User: A glutamine sits among alanines and isoleucines on a helical face of FlgN, a flagellar protein from Sphingomonas gilva. How do mutations affect a minibinder placed there?

Target: MMMHQKIAAAEEIRAQLLPTEDKIDEAIACSAQLIAAMIKARADTGVGAAIGHTAIAQVSAAQTQMVEARRALIRAHKALIEAGGDVGVLTTGYGDTSECPEIEETRTKGRLRAVG

Starting binder: MTLAELIRAMYDAGRRGDDPAPLYPESVMASLDASRDERREAARLARELIARLERSGEDLDAVRMLLSALESILTDENGEVVD

Co-folded model of the target and the binder:
């Protein structure tokens, strides 16, 4: 595969990955605000504890699943960085951001795995 | 604020009779940025504080529920810190 085709493929993957990460982060932030509001409303009313409990439990479960999905995306991002490093394509895209602390840890571990 | 500091702040707010709820979204977002070691310490701290609330018998359901929800995103079904 020519170098231009590899660069174009990496750019297209990045173009889809970064918005995907942004959207799930937005969903997680919103779900946290919803959970906080539901728990506060339950505490403030003092009488609806049994009525609100099931709803809070279900939103909490949904949030847990979204956080799990986000961590899977973090692992996918790390894997793409490692794959790009192996073919010399991703030196400036994924690895230069600090928005994902797991990426920094993966770069260290990834260098050991890729080299070792 | 670190994830552990946010967890402590939620607990302290609940104990003071202040509203802990606004600290929860910040804690969730901090957990996404936290290292595995930070998440492990945070999970340990959340469990300790939940246990203290349960032993005390105090009616602090709001902060207990917030800490439990946060602990649930930090650990798997076996109580191990997620990757």
């Amino acid at each position: 595969m020519m170098m231009h085709q590899k660069i174009a493929a990496a750019e297209e993957i990045r173009a889809q990955l970064l918005p995907t990460e942004d959207k799930i982060d937005e969903a997680i932030a919103c779900s946290a605000q919803l959970i906080a509001a539901m728990i506060k409303a339950r505490a403030d009313t003092g009488v609806g504890a049994a009525i609100g409990h099931t709803a809070i439990a279900q939103v909490s479960a949904a949030q847990t699943q979204m956080v799990e999905a986000r961590r899977a995306l973090i692992r996918a991002h790390k894997a793409l960085i490692e794959a790009g490093g192996d073919v010399g394509v991703l030196t400036t895209g994924y690895g230069d951001t600090s928005e994902c602390p797991e990426i920094e840890e993966t770069r260290t571990k990834g260098r050991l795995r890729a080299v070792g | 604020m670190t994830l552990a500091e946010l967890i402590r702040a939620m607990y302290d707010a609940g104990r003071r009779g202040d509203d802990p709820a606004p600290l929860y979204p910040e804690s969730v977002m901090a957990s996404l940025d936290a290292s595995r070691d930070e998440r492990r310490e945070a999970a340990r701290l959340a469990r300790e504080l939940i246990a203290r609330l349960e032993r005390s018998g105090e009616d602090l359901d709001a902060v207990r529920m917030l800490l439990s929800a946060l602990e649930s995103i930090l650990t798997d079904e076996n109580g191990e810190v997620v990757d």

Reply: The structures and the gains or losses in binding are all computed, with no measurement to confirm them. Each variant is compared with the reference, the best design so far, and every mutation is in the binder.

User: P25 lies against target A32, Q33 and A36, D61 grazes target R42, and L66 meets target I39. What does P25L+D61K+L66F do?

Reply: It is predicted to bind far worse, with no reliable placement on the target. Leucine may fit proline's spot poorly, or lysine may repel R42, but the effects cannot be separated.

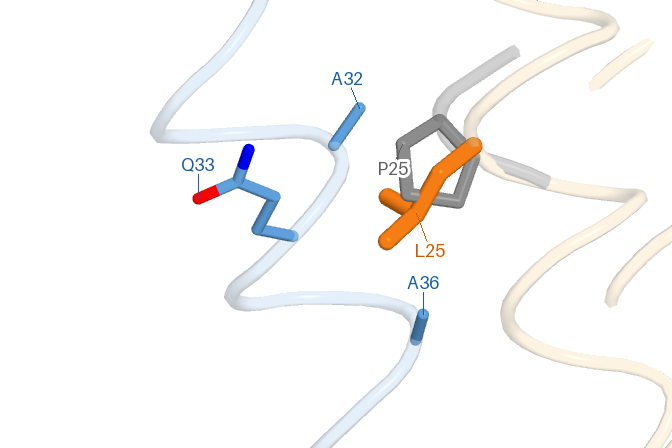
P25L overlaid on the reference pose near target A32, Q33 and A36, with the old side chain gray, the new orange and the target blue. The close-ups each come from a single predicted structure, whose polar contacts are dashed; only those that persist from model to model count as bonds in the text.

User: And P25A alone, against those same target residues?

Reply: It comes out far behind in the prediction, and the complex is again uncertain. Proline's compact ring probably suits this alanine-rich surface, and may also shape the binder's second helix.

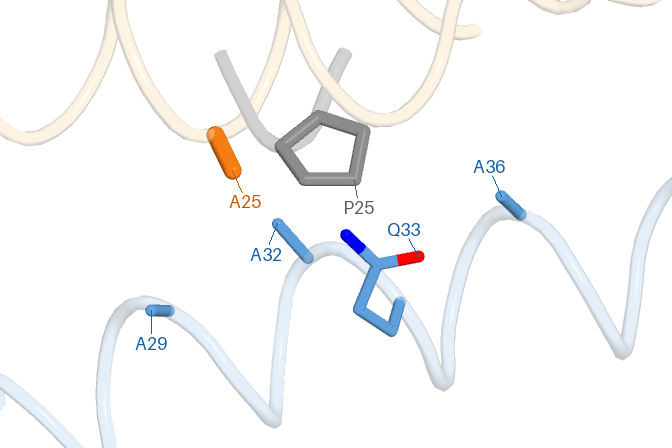
P25A beside target A29, A32, Q33 and A36.

User: L49, in the third helix, has no lasting contact with the target. What about L49E?

Reply: This variant is predicted to bind better and becomes the reference. E49 stays off the interface too, so the contacts offer no direct explanation. Elsewhere, binder L32 gains a backbone hydrogen bond with target R70 and binder I73 reaches target Q63, while binder D19 loses its packing against target K40.

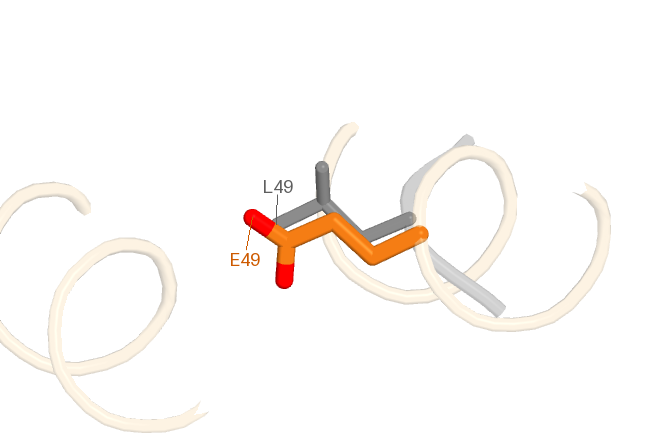
L49E, with no target residue near enough to draw.

User: How does T2S+D37E+A69Q fare? T2 and D37 are off the interface, and A69 brushes target S60.

Reply: It comes out behind in the prediction. Q69 lies against target S60 and hydrogen-bonds to its backbone and to target Q63 and T64. However, binder V28 leaves Q63 and the backbone bond to target R70 disappears. Those losses may outweigh the gains, though no single mutation can be blamed.

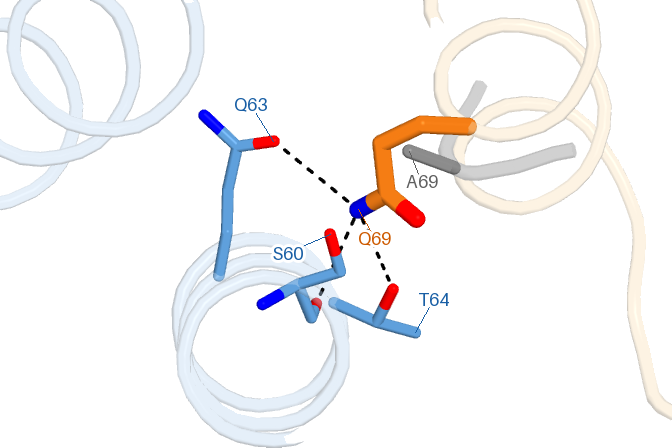
A69Q with target S60, Q63 and T64.

User: M65 nestles among target I39, R42 and I56. What happens with M65Q?

Reply: The change is predicted to be very damaging. Glutamine keeps I39 and hydrogen-bonds to R42, but loses I56. A polar amide is probably a poor substitute for methionine's hydrophobic tip between these isoleucines.

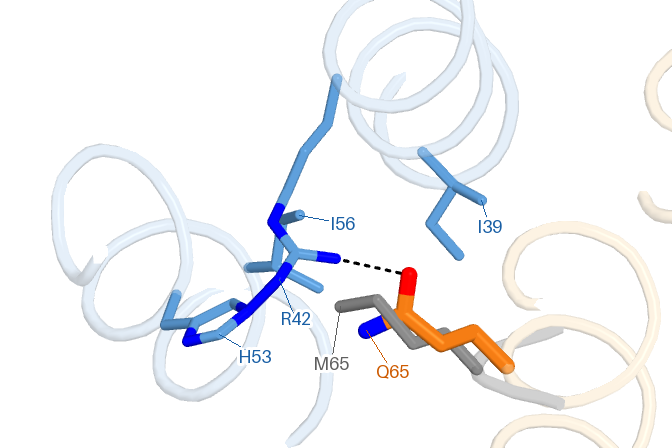
M65Q among target I39, R42, H53 and I56.

User: Consider P25D+L66A+I73Q. P25 covers the target's alanine patch, L66 touches target I39, and I73 meets target Q63, T64 and V67.

Reply: It is predicted to bind much worse, and no dependable pose emerges. Each mutation shrinks a nonpolar side chain or makes it polar, plausibly eroding the packing across the site.

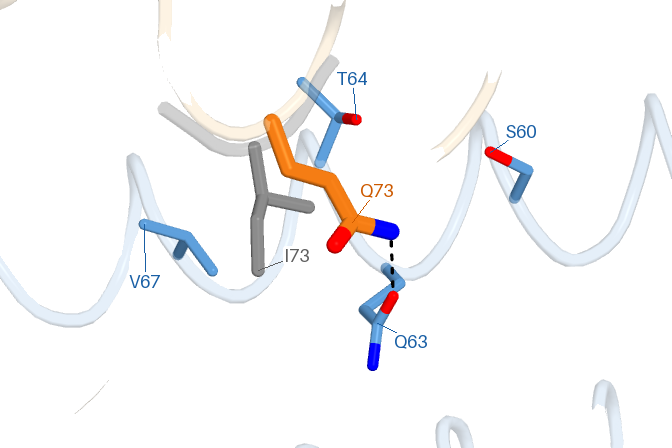
I73Q near target S60, Q63, T64 and V67.

User: D19 forms a salt bridge with target K40, L32 rests on target I28, V67 and R70, and M65 reaches target I39, R42 and I56. What of D19A+L32Y+M65R?

Reply: This lands far behind in the prediction, without a trustworthy complex. Alanine cannot form the bridge, tyrosine may crowd leucine's space, and arginine may repel R42. Any could contribute.

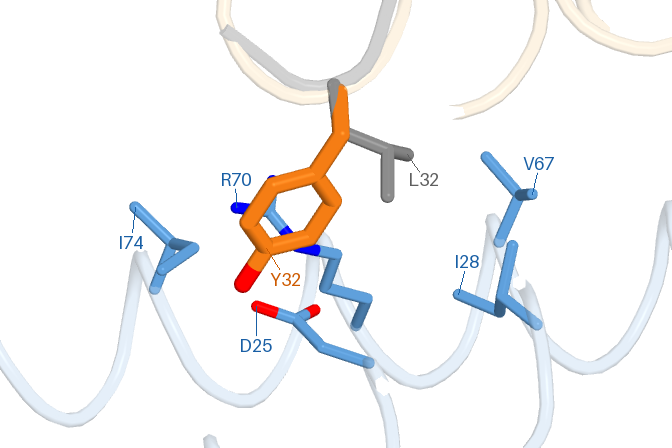
L32Y overlaid on the reference pose near target D25, I28, V67, R70 and I74.

User: And L32I+M65V+S72D? L32 and M65 have the contacts just described, and S72 skims target T64.

Reply: The combination is predicted to be strongly damaging. I32 loses target V67 and the backbone bond to R70, V65 keeps only target I39, and D72 merely grazes target S60 and T64. Hydrophobicity alone seems insufficient, since these beta-branched side chains differ in shape and reach.

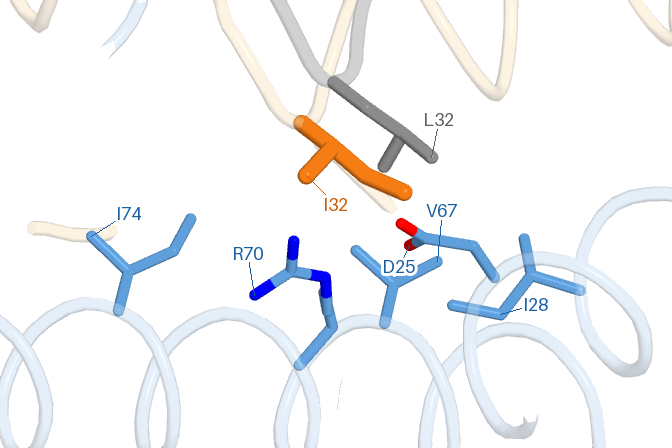
L32I among target D25, I28, V67, R70 and I74.

User: Y24 contacts target A32, I35 and A36 and hydrogen-bonds to target Q63. L32 sits by target R70, which D33 just brushes. How does Y24F+L32A+D33E compare?

Reply: It is predicted to bind far worse. The binder adopts a different pose, with F24 on target D25, I28 and A29, and positions 32 and 33 out of steady contact. Losing tyrosine's hydroxyl and leucine's bulk may together remove what holds the original arrangement.

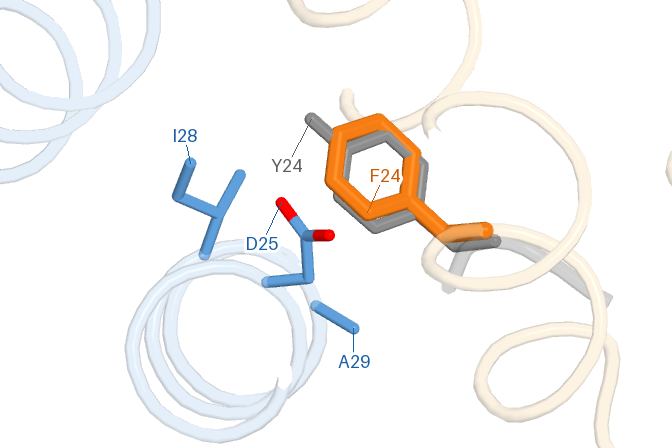
Y24F near target D25, I28 and A29, with the old binder overlaid on the new pose.

User: What does D19Q do on its own, where aspartate pairs with target K40?

Reply: It falls behind in the prediction. Glutamine only grazes target K40 and D44. Being neutral, it cannot keep the salt bridge, which is the likely cost.

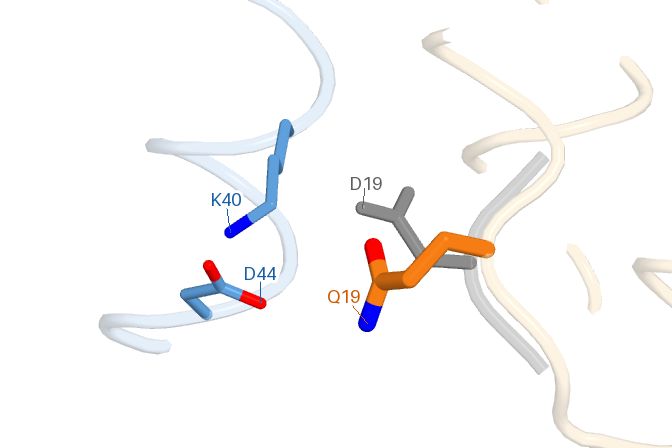
D19Q beside target K40 and D44.

User: Take R39K+L66F+A69Q. Binder R39 has no steady partner, L66 touches target I39, and A69 brushes target S60.

Reply: This variant comes out ahead in the prediction and is the new reference, with L49E retained. F66 spreads across target I35, A36 and I39, while Q69 hydrogen-bonds to the target's S60 backbone, Q63 and T64. K39 stays off the interface, and binder S72 gains a hydrogen bond to T64.

The ring probably covers more hydrophobic surface while the amide satisfies its polar neighbors, but neither is tested alone. Both appear in earlier losing variants, so a combination's outcome need not reflect each member.

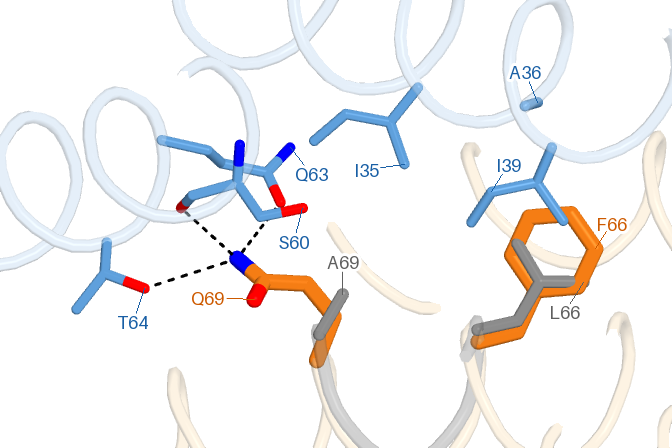
L66F and A69Q with target I35, A36, I39, S60, Q63 and T64.

User: A21 now touches target K40, V82 leans on target R71, and D83 grazes that arginine. What about A21P+V82R+D83R?

Reply: It is predicted to bind much worse, and its placement is unresolved. The added arginines may repel R71, and proline may disturb the second helix.

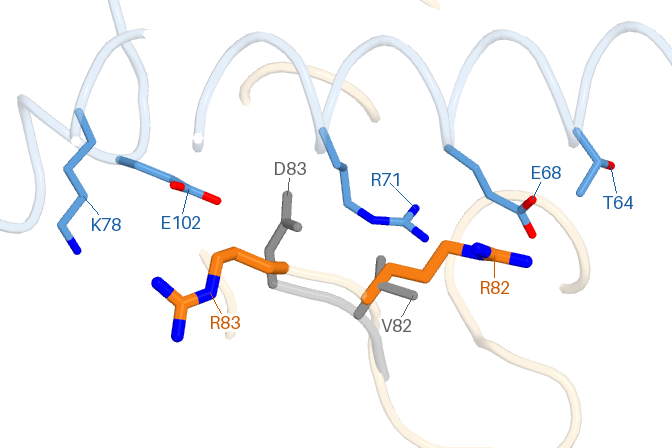
V82R and D83R overlaid on the reference pose near target T64, E68, R71, K78 and E102.

User: Binder R36 lacks a steady contact, M65 meets target I39, R42 and I56, and F66 covers target I35, A36 and I39. How does R36K+M65E+F66I do?

Reply: It is predicted to be damaging. E65 forms a salt bridge with target R42 and a hydrogen bond with target H53, but I66 hardly reaches I39, and binder D19 loses its bridge to target K40. The new polar contacts apparently do not repay these losses.

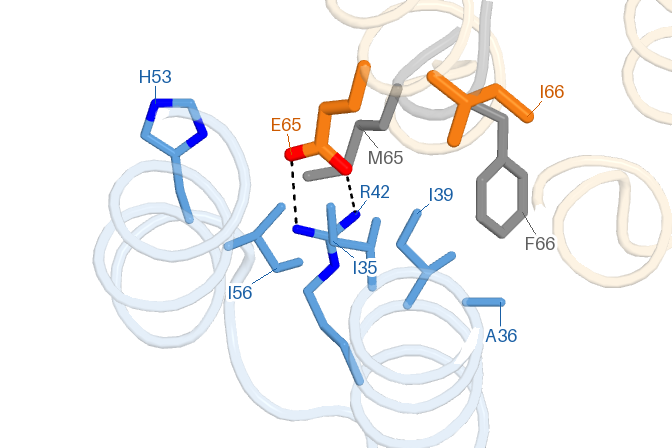
M65E and F66I with target I35, A36, I39, R42, H53 and I56.

User: What about D33N+R36E+Q69H? D33 now forms a salt bridge with target R70, R36 is off the interface, and Q69 bonds to target S60, Q63 and T64.

Reply: The variant is predicted to bind worse. N33 holds R70 by a neutral hydrogen bond. H69 touches target I56 and bonds to S60, but drops Q63 and T64, and binder S72 also lets go of T64. The thinner polar network is a plausible cause.

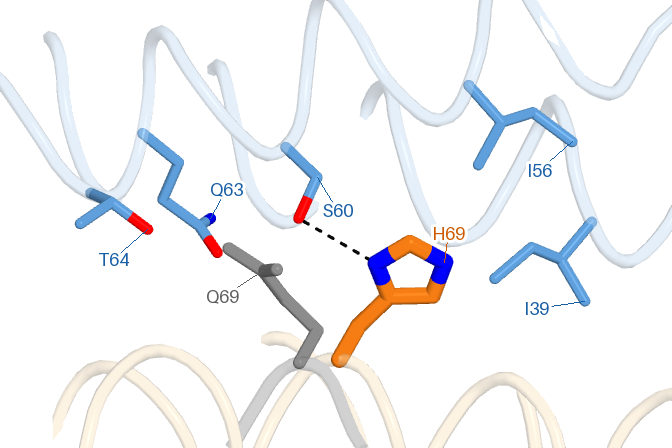
Q69H near target I39, I56, S60, Q63 and T64.

User: M29 lies on target I28 and A29. And M29L?

Reply: It is predicted to be tolerated, about level with the reference, which stays. Leucine keeps A29 but loses I28, and binder V28 slips off target Q63. This position seems to allow some variation in nonpolar shape.

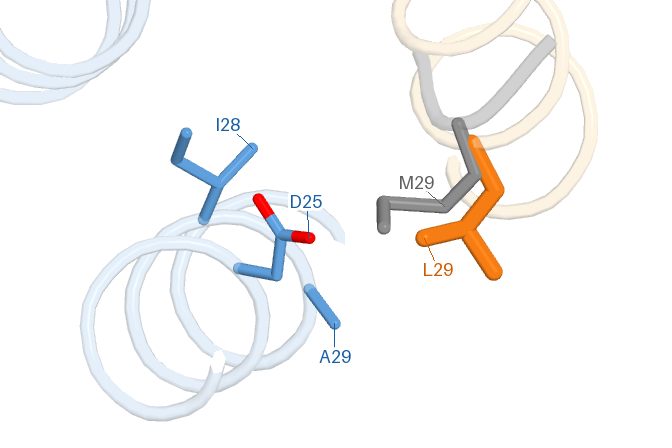
M29L beside target D25, I28 and A29.

User: What does Y24Q do, given tyrosine's contacts with target A32, I35 and A36 and its hydrogen bond to Q63?

Reply: It comes out far behind in the prediction. Glutamine keeps A32 and the bond to Q63, but loses I35 and A36. The pose shifts, breaking binder D19's bridge to target K40. The hydrogen bond appears insufficient without the ring's broad packing.

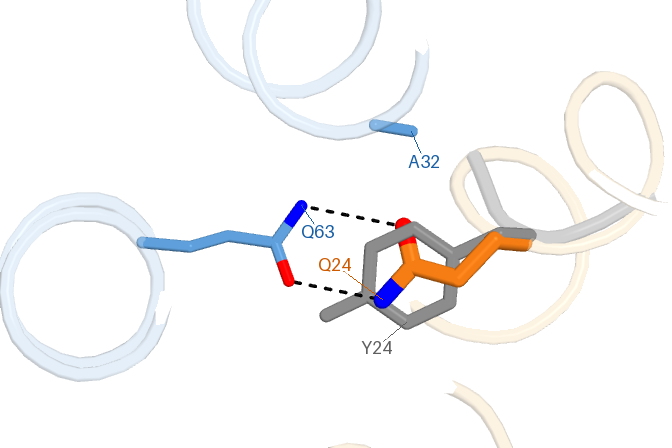
Y24Q near target A32 and Q63, with the old binder overlaid on the new pose.

User: And Y24Q+D33F+D61Y? Besides those Y24 contacts, D33 pairs with target R70 and D61 skims target R42.

Reply: This is predicted to bind far worse, with no convincing pose. Y24Q alone could account for much of the drop, and removing acids near the target's arginines may add to it.

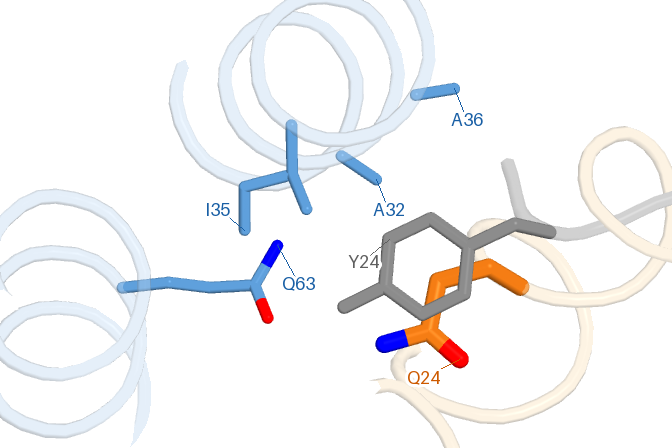
Y24Q with target A32, I35, A36 and Q63.

User: In Y24N+I73H+V82D, Y24 starts with the same partners, I73 with target Q63 and V67, and V82 with target R71. What is the result?

Reply: It is predicted to be severely damaging, and the binder finds no clear position. Asparagine lacks tyrosine's reach and the other mutations make nonpolar contacts polar, so lost packing is a reasonable guess.

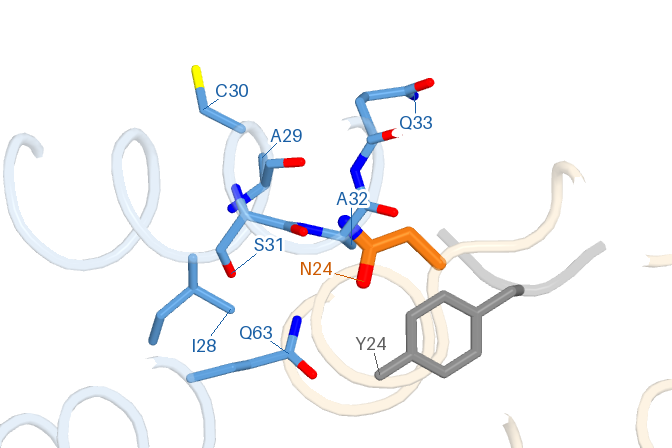
Y24N overlaid on the reference pose near target I28, A29, A32, Q33 and Q63.

User: S72 hydrogen-bonds to target T64. How does S72N fare?

Reply: It comes out roughly even in the prediction, leaving the reference unchanged. Asparagine only brushes T64, which suggests that serine's bond contributes little.

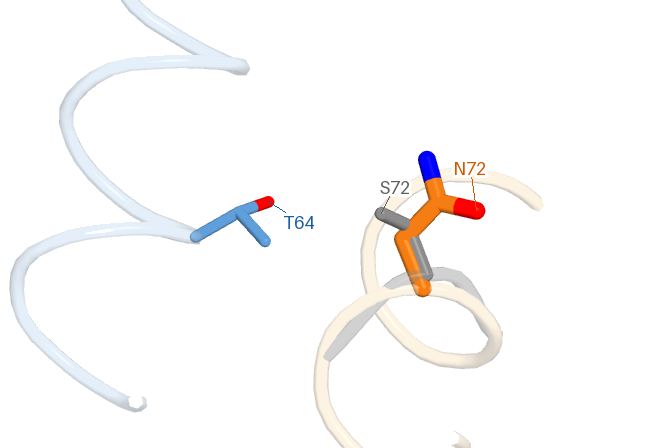
S72N beside target T64.

User: Which design is best overall?

Reply: The one carrying R39K+L49E+L66F+A69Q. It is predicted to bind far better than the start, with a confidently modelled interface.

Its sequence: MTLAELIRAMYDAGRRGDDPAPLYPESVMASLDASRDEKREAARLAREEIARLERSGEDLDAVRMFLSQLESILTDENGEVVD

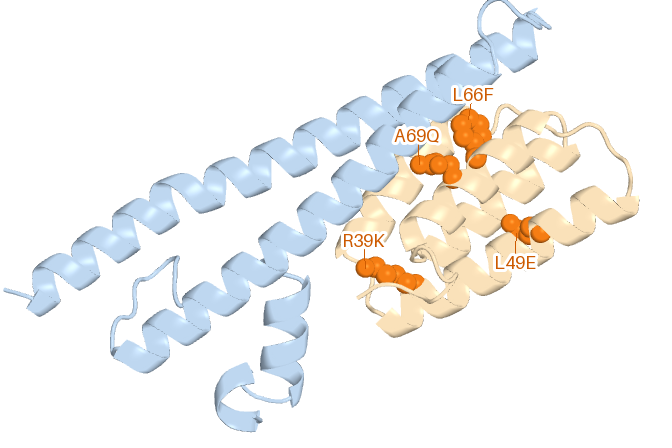
The final complex, with the target pale blue, the binder pale orange and the side chains that differ from the start as orange spheres.

User: What does this target want from a binder?

Reply: The predictions favor close nonpolar packing, supported by well-placed polar groups. Single mutations make the strongest case for binder Y24, whose ring covers target A32, I35 and A36 while its hydroxyl reaches Q63; for compact P25 on the same alanines; and for long, hydrophobic M65 between target I39 and I56. They also favor an acid at binder position 19, facing target K40.

Evidence from combinations is less certain. It favors binder F66 over target I35, A36 and I39, binder Q69 among target S60, Q63 and T64, binder L32 and I73 around target V67, and binder D33 opposite target R70. Binder positions 29 and 72 accept the conservative changes tried.

The predictions argue against shrinking the main packing residues, trading their nonpolar surface for polar contacts and, more tentatively, placing positive charges near target R42 or R71.